Interviewer: The binder covers a largely helical face of a YlbF family regulator from an Oscillospiraceae bacterium. The target sequence is MEIMELARELGNMLKKTDVMKRAQAAEAAFQADSALQADISEYNAQQQAISSTEDEAFRTAIKERIDSLYDKIIGYPAYVEYLRANEEVSRLMNDVNEEINFAITGEHSSCGGNCSSCGGCH

The starting minibinder is QISISEAFDILEEIAKELGAPPQHIVVLDLERRRFEEELGEDGEISPNTVNNLLFMLLFAARRRRRQQ

What is that surface like?

Designer: It mixes aromatic and aliphatic side chains with polar ones, and the binder's second and third helices lie against it. All structures and binding effects here are computed estimates that would need experimental confirmation.

Interviewer: The first candidate makes two substitutions in the binder's second helix, L30G and E31D. What happens?

Designer: Leu30 packs against target Tyr43, Tyr70, Ile73 and Tyr79, while Glu31 hydrogen-bonds to Tyr79 and touches Leu83. The calculation strongly disfavors the pair, and no reliable pose emerges. Glycine probably leaves a hydrophobic hollow unfilled, though aspartate's shorter reach may also matter.

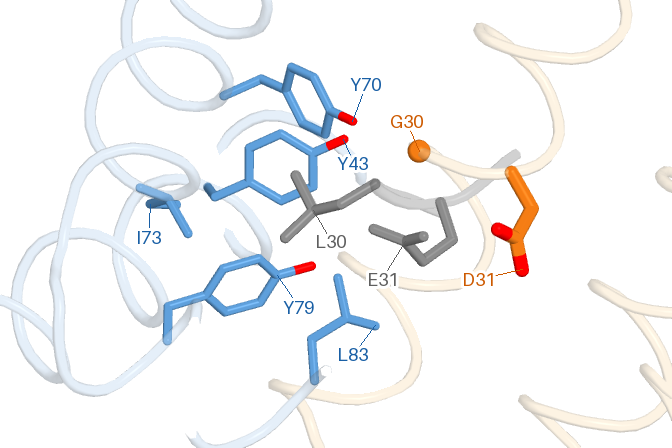
L30G and E31D near target Tyr43, Tyr70, Ile73, Tyr79 and Leu83, with old side chains gray, new ones orange and target residues blue. Only one of the repeated predictions is pictured each time, with dashes for its possible hydrogen bonds; some don't hold up in repeat predictions, and the text doesn't count them.

Interviewer: And V27F with R33I?

Designer: Val27 rests on target Phe30 and Tyr79. Arg33 lies against Tyr70 and forms a salt bridge with Asp67, near the like-charged Lys63. This candidate is far inferior by the score, with no dependable placement. Crowding at 27 or the missing charge at 33 could be responsible.

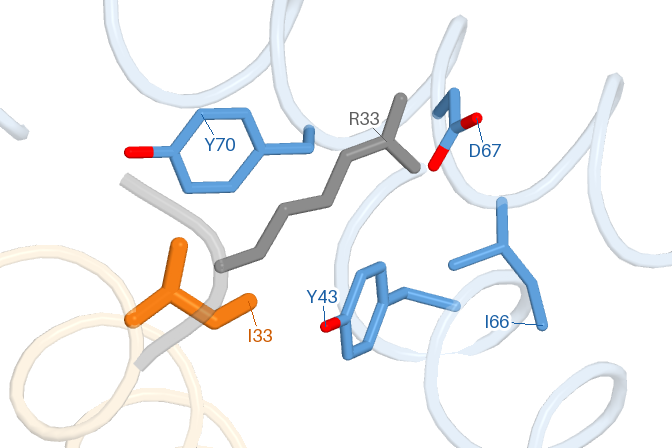
R33I beside target Tyr43, Ile66, Asp67 and Tyr70.

Interviewer: What about H24R and E37V?

Designer: His24 packs against target Tyr82 and hydrogen-bonds to it; Glu37 only grazes Tyr70. Predicted binding is much weaker and the pose uncertain. I suspect losing histidine's compact ring matters more.

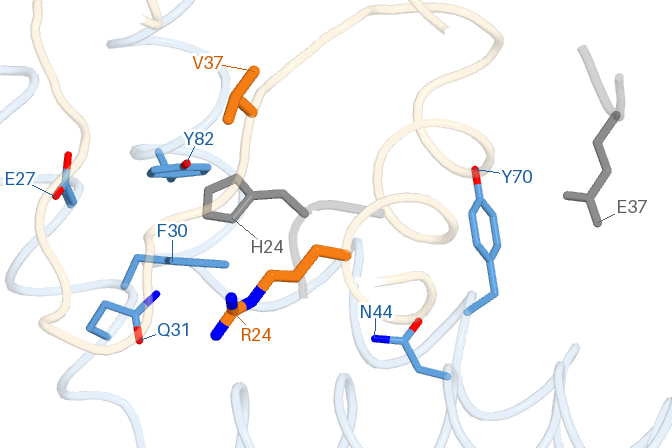
H24R and E37V with target Phe30, Tyr70, Tyr82 and their neighbors.

Interviewer: Next come R34F and F55Y.

Designer: Arg34 has a backbone hydrogen bond with target Tyr70, and Phe55, on the third helix, covers Ser90 and Met93. The calculation favors this candidate, so it becomes the parent, the design that further substitutions build on. Those contacts persist, and tyrosine's hydroxyl reaches target Asn97. That may help, but neither substitution is isolated.

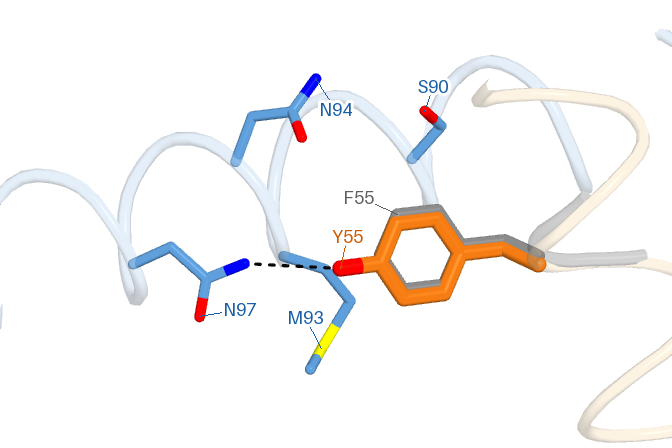
F55Y near target Ser90, Met93, Asn94 and Asn97.

Interviewer: How do L30V and R33E fare?

Designer: Leu30 sits among the target's tyrosines, and Arg33 pairs with Asp67. The candidate is predicted to bind far more weakly, with no trustworthy pose. Valine may be too small, and glutamate would likely repel Asp67.

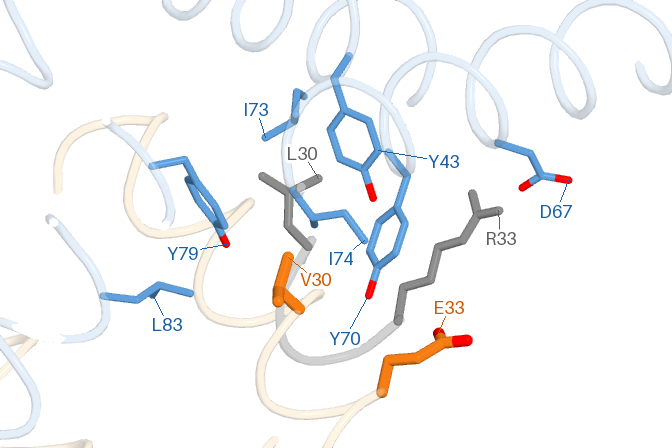
L30V and R33E near target Tyr43, Asp67, Tyr70 and Tyr79.

Interviewer: Suppose V27F comes with Y55Q.

Designer: Val27 touches target Phe30 and Tyr79; Tyr55 contacts Ser90, Met93 and Asn97. The result is heavily disfavored by the calculation. Phe27 meets Tyr79, Tyr82 and Leu83, while binder His24 stops packing on Tyr82, and Gln55 finds no lasting partner. Other binder contacts with target Gln31 and Glu87 disappear too. One ring may be intruding while another is missed.

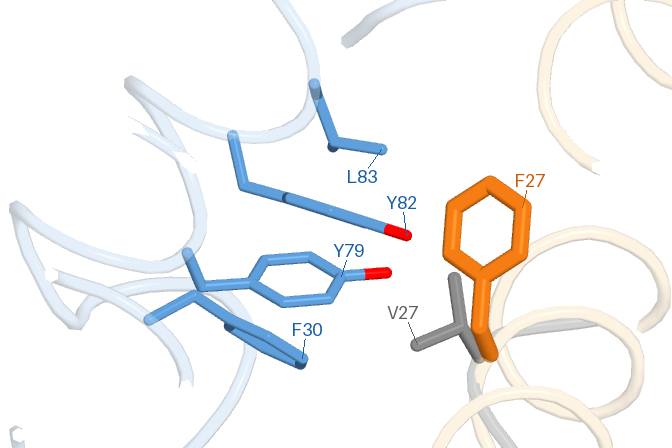
V27F among target Phe30, Tyr79, Tyr82 and Leu83.

Interviewer: What do R33V and R64E do?

Designer: Arg33 holds the salt bridge to target Asp67, while Arg64 has no regular partner. By the score, this is inferior. Val33 keeps Tyr70 but loses Asp67, and Glu64 stays unengaged, so the broken bridge is the likelier cause.

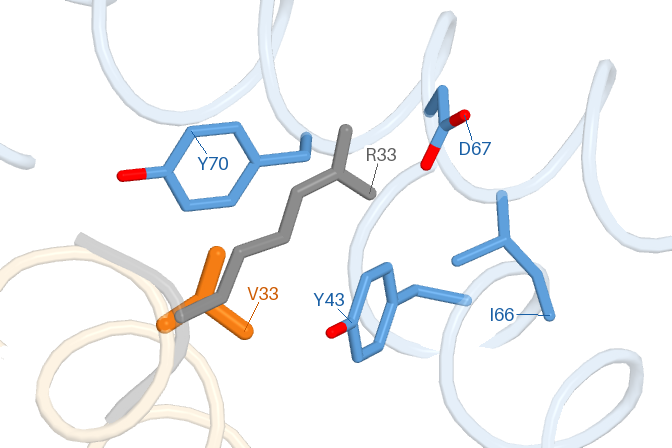
R33V beside target Tyr43, Ile66, Asp67 and Tyr70.

Interviewer: And R33H with N48Q?

Designer: Arg33 spans target Asp67 and Tyr70; Asn48 just brushes Asn94. The prediction is much weaker binding. His33 retains only Tyr70, Gln48 stays peripheral, and binder Phe34 loses its backbone hydrogen bond. Histidine, shorter and mostly neutral, seems a poor partner for aspartate.

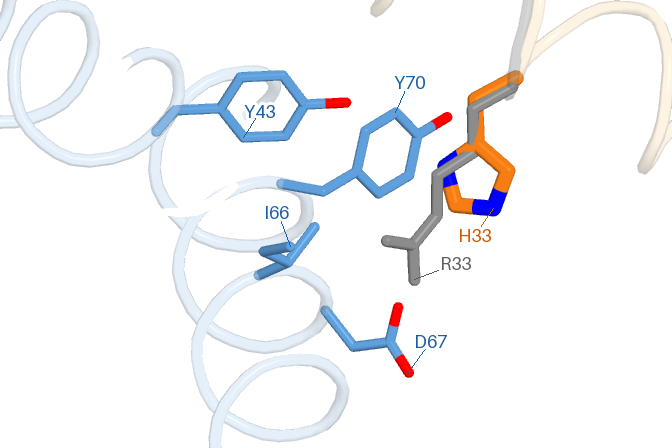
R33H beside target Tyr43, Ile66, Asp67 and Tyr70.

Interviewer: What about L30I alone?

Designer: Leu30 contacts target Tyr43, Tyr70, Ile73 and Tyr79. Isoleucine is superior by the score and joins the parent. It lets go of Tyr79 and keeps the rest, so the contacts don't explain the gain. Perhaps the same bulk, branched differently, fits more comfortably.

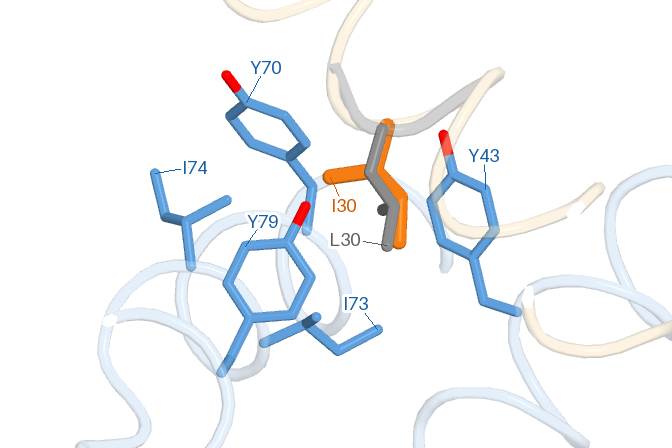
L30I among target Tyr43, Tyr70, Ile73, Ile74 and Tyr79.

Interviewer: And F59L, on the third helix?

Designer: Phe59 leans on target Met20 and Val89. The score is essentially unchanged, and the parent stays. Leucine reaches both, suggesting this hydrophobic patch needs no ring.

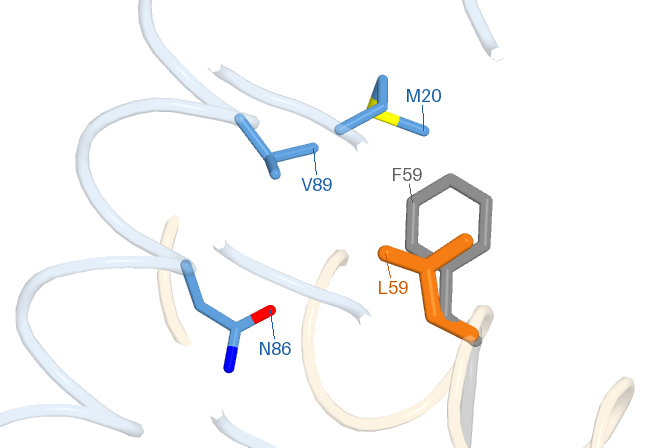
F59L near target Met20, Asn86 and Val89.

Interviewer: Then F34M with N48H?

Designer: Phe34 has its backbone bond with target Tyr70, and Asn48 skims Ser90 and Asn94. The calculation disfavors this by a wide margin. Met34 packs on Tyr70 and Ile74 without that bond, while His48 hardly engages. Binder Asp29 gains hydrogen bonds to target Tyr43 and Gln47, but these apparently cannot compensate.

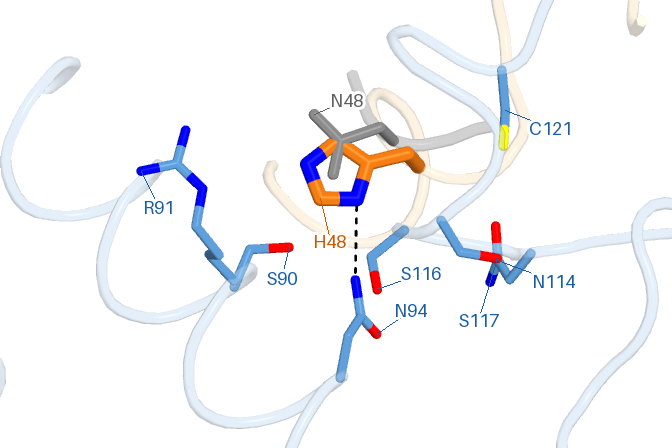
N48H near target Ser90, Asn94, Asn114 and Cys121.

Interviewer: How about I25L and N52T?

Designer: Ile25 makes no consistent contact; Asn52 touches target Glu87 and hydrogen-bonds to Ser90. This candidate is predicted to bind more tightly and becomes the parent. Thr52 nestles against Asn86, Glu87 and Cys121, binder Asn48 now bonds to Ser90, and binder Met56 gains Leu83. Threonine's compact shape may allow this, though Leu25, still unengaged, could contribute indirectly.

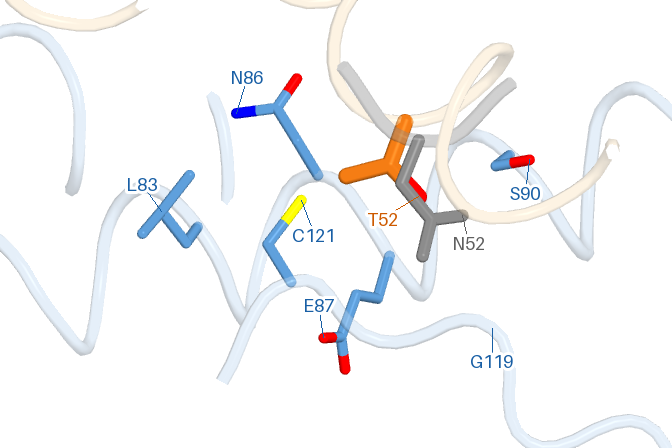
N52T near target Asn86, Glu87, Ser90 and Cys121.

Interviewer: What does E17R do in the first helix?

Designer: Glu17 has no steady partner on the target. The candidate is level by the score and is not kept. Binder Ser46 and Thr49 pick up the target's tail, but Arg17 remains off the interface, probably why reversing the charge matters little.

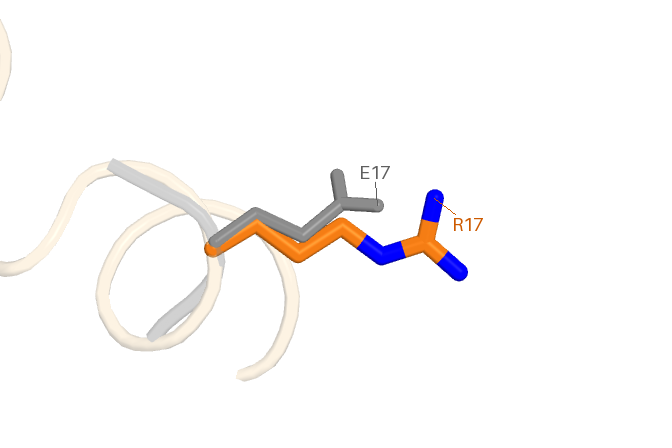
E17R, with no target residue close enough to draw.

Interviewer: And A15G with V26T?

Designer: Ala15 is away from the interface, while Val26 packs on target Ile40, Tyr43 and Asn44. The calculation has no real preference, so the parent stands. Threonine keeps those contacts, presumably because it shares valine's shape.

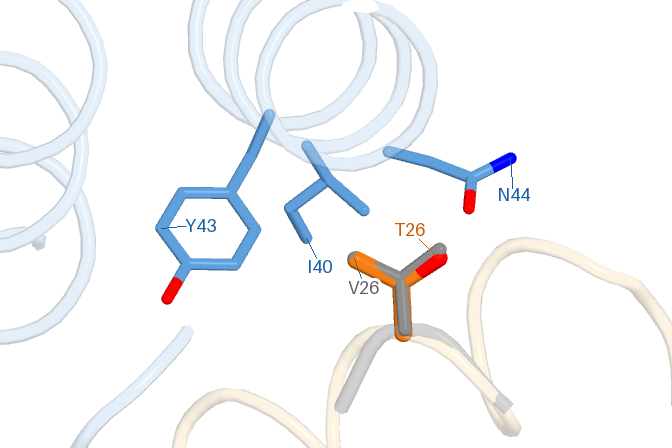
V26T against target Ile40, Tyr43 and Asn44.

Interviewer: Next, Q23N and R64A?

Designer: Gln23 hydrogen-bonds to target Gln31, and Arg64 is unengaged. The pair is markedly inferior by the score. Asn23 only grazes its neighbors, the binder shifts, and its bonds from Phe34 to target Tyr70 and Asn48 to Ser90 vanish. That shift may be the cost, though either substitution could trigger it.

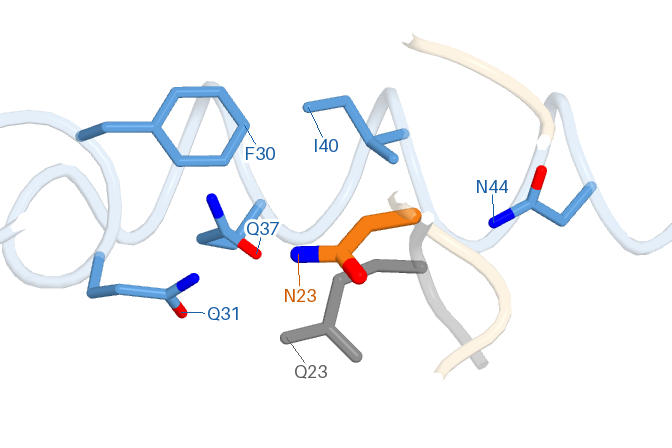
Q23N near target Phe30, Gln31, Gln37, Ile40 and Asn44.

Interviewer: What about F35Y?

Designer: Phe35 touches Cys121 in the target's tail. Predicted binding hardly changes, and the parent is retained. Tyrosine adds hydrogen bonds to the backbone of Gly120, Cys121 and His122, while binder Gln23 loses its bond to Gln31. Bonds to a possibly mobile tail may be worth little.

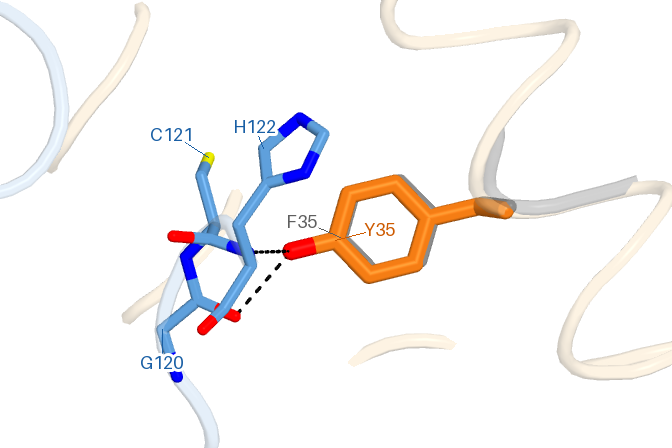
F35Y beside target Gly120, Cys121 and His122.

Interviewer: And E31N with L53A?

Designer: Glu31 hydrogen-bonds to target Tyr79 and His122 and packs on Leu83; Leu53 touches Cys121. Together the substitutions are strongly disfavored by the calculation. Asn31 keeps only Tyr79, and Ala53 loses contact. Both side chains may be too short, and the lost charge could matter.

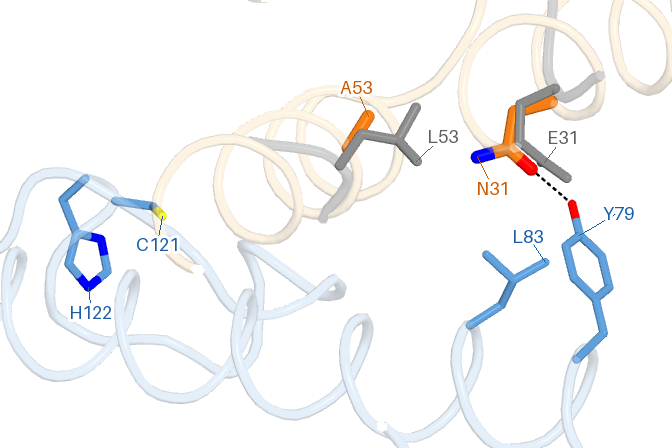
E31N and L53A near target Tyr79, Leu83, Cys121 and His122.

Interviewer: What if Q23N accompanies F34R?

Designer: Gln23 bonds to target Gln31; Phe34 has its backbone bond with Tyr70 and touches His122. The score comes out about even, leaving the parent in place. Asn23 bonds to Gln31 and Gln37, and Arg34 keeps the backbone bond. Asparagine can therefore be accommodated, so Q23N alone may not explain the loss with R64A.

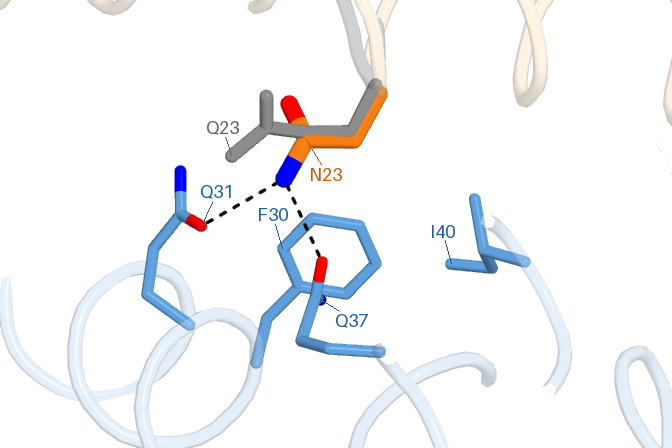
Q23N near target Phe30, Gln31, Gln37 and Ile40.

Interviewer: And E37D?

Designer: Glu37 makes glancing contact with target Tyr70. The calculation neither favors nor disfavors aspartate, and it is not adopted. It grazes Tyr70 too, so length seems unimportant at this edge.

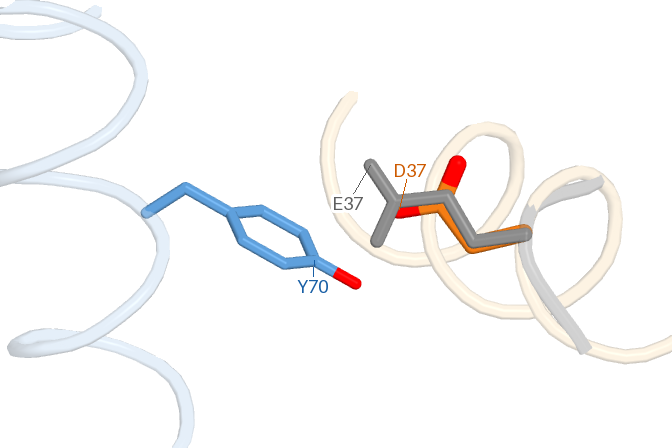
E37D beside target Tyr70.

Interviewer: Which design is best overall?

Designer: The one carrying I25L, L30I, R34F, N52T and F55Y, which is far superior to the start by the score and has a confidently predicted interface. Its sequence is QISISEAFDILEEIAKELGAPPQHLVVLDIERRFFEEELGEDGEISPNTVNTLLYMLLFAARRRRRQQ

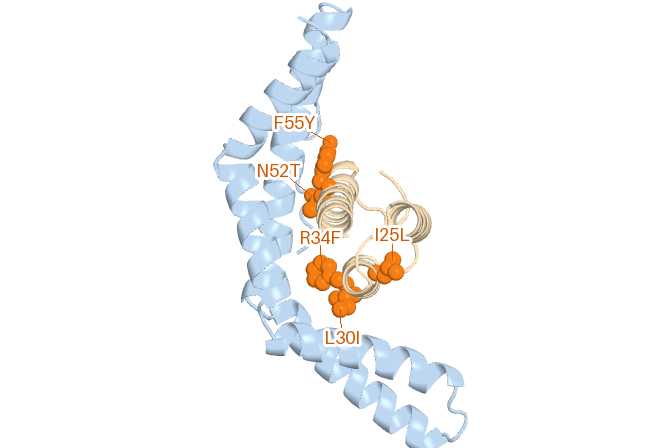
The final complex, with the target pale blue, the binder pale orange and side chains that differ from the start as orange spheres.

Interviewer: So what does this target want from a binder?

Designer: On the second helix, the predictions favor isoleucine at 30, against target Tyr43, Tyr70 and Ile73, and a compact valine at 27. Around them they favor His24 on target Tyr82, Glu31 reaching Tyr79, Arg33 paired with Asp67, and a residue at 34 that preserves the backbone bond with Tyr70. Position 26 accepts valine or threonine.

On the third helix, they favor threonine at 52, an aromatic ring at 55 over target Ser90 and Met93, and phenylalanine or leucine at 59.

They argue against shrinking 30 or 31, enlarging 27, or replacing His24 or Arg33, although those warnings all come from paired substitutions. Extra hydrogen bonds to the target's tail bring no predicted gain.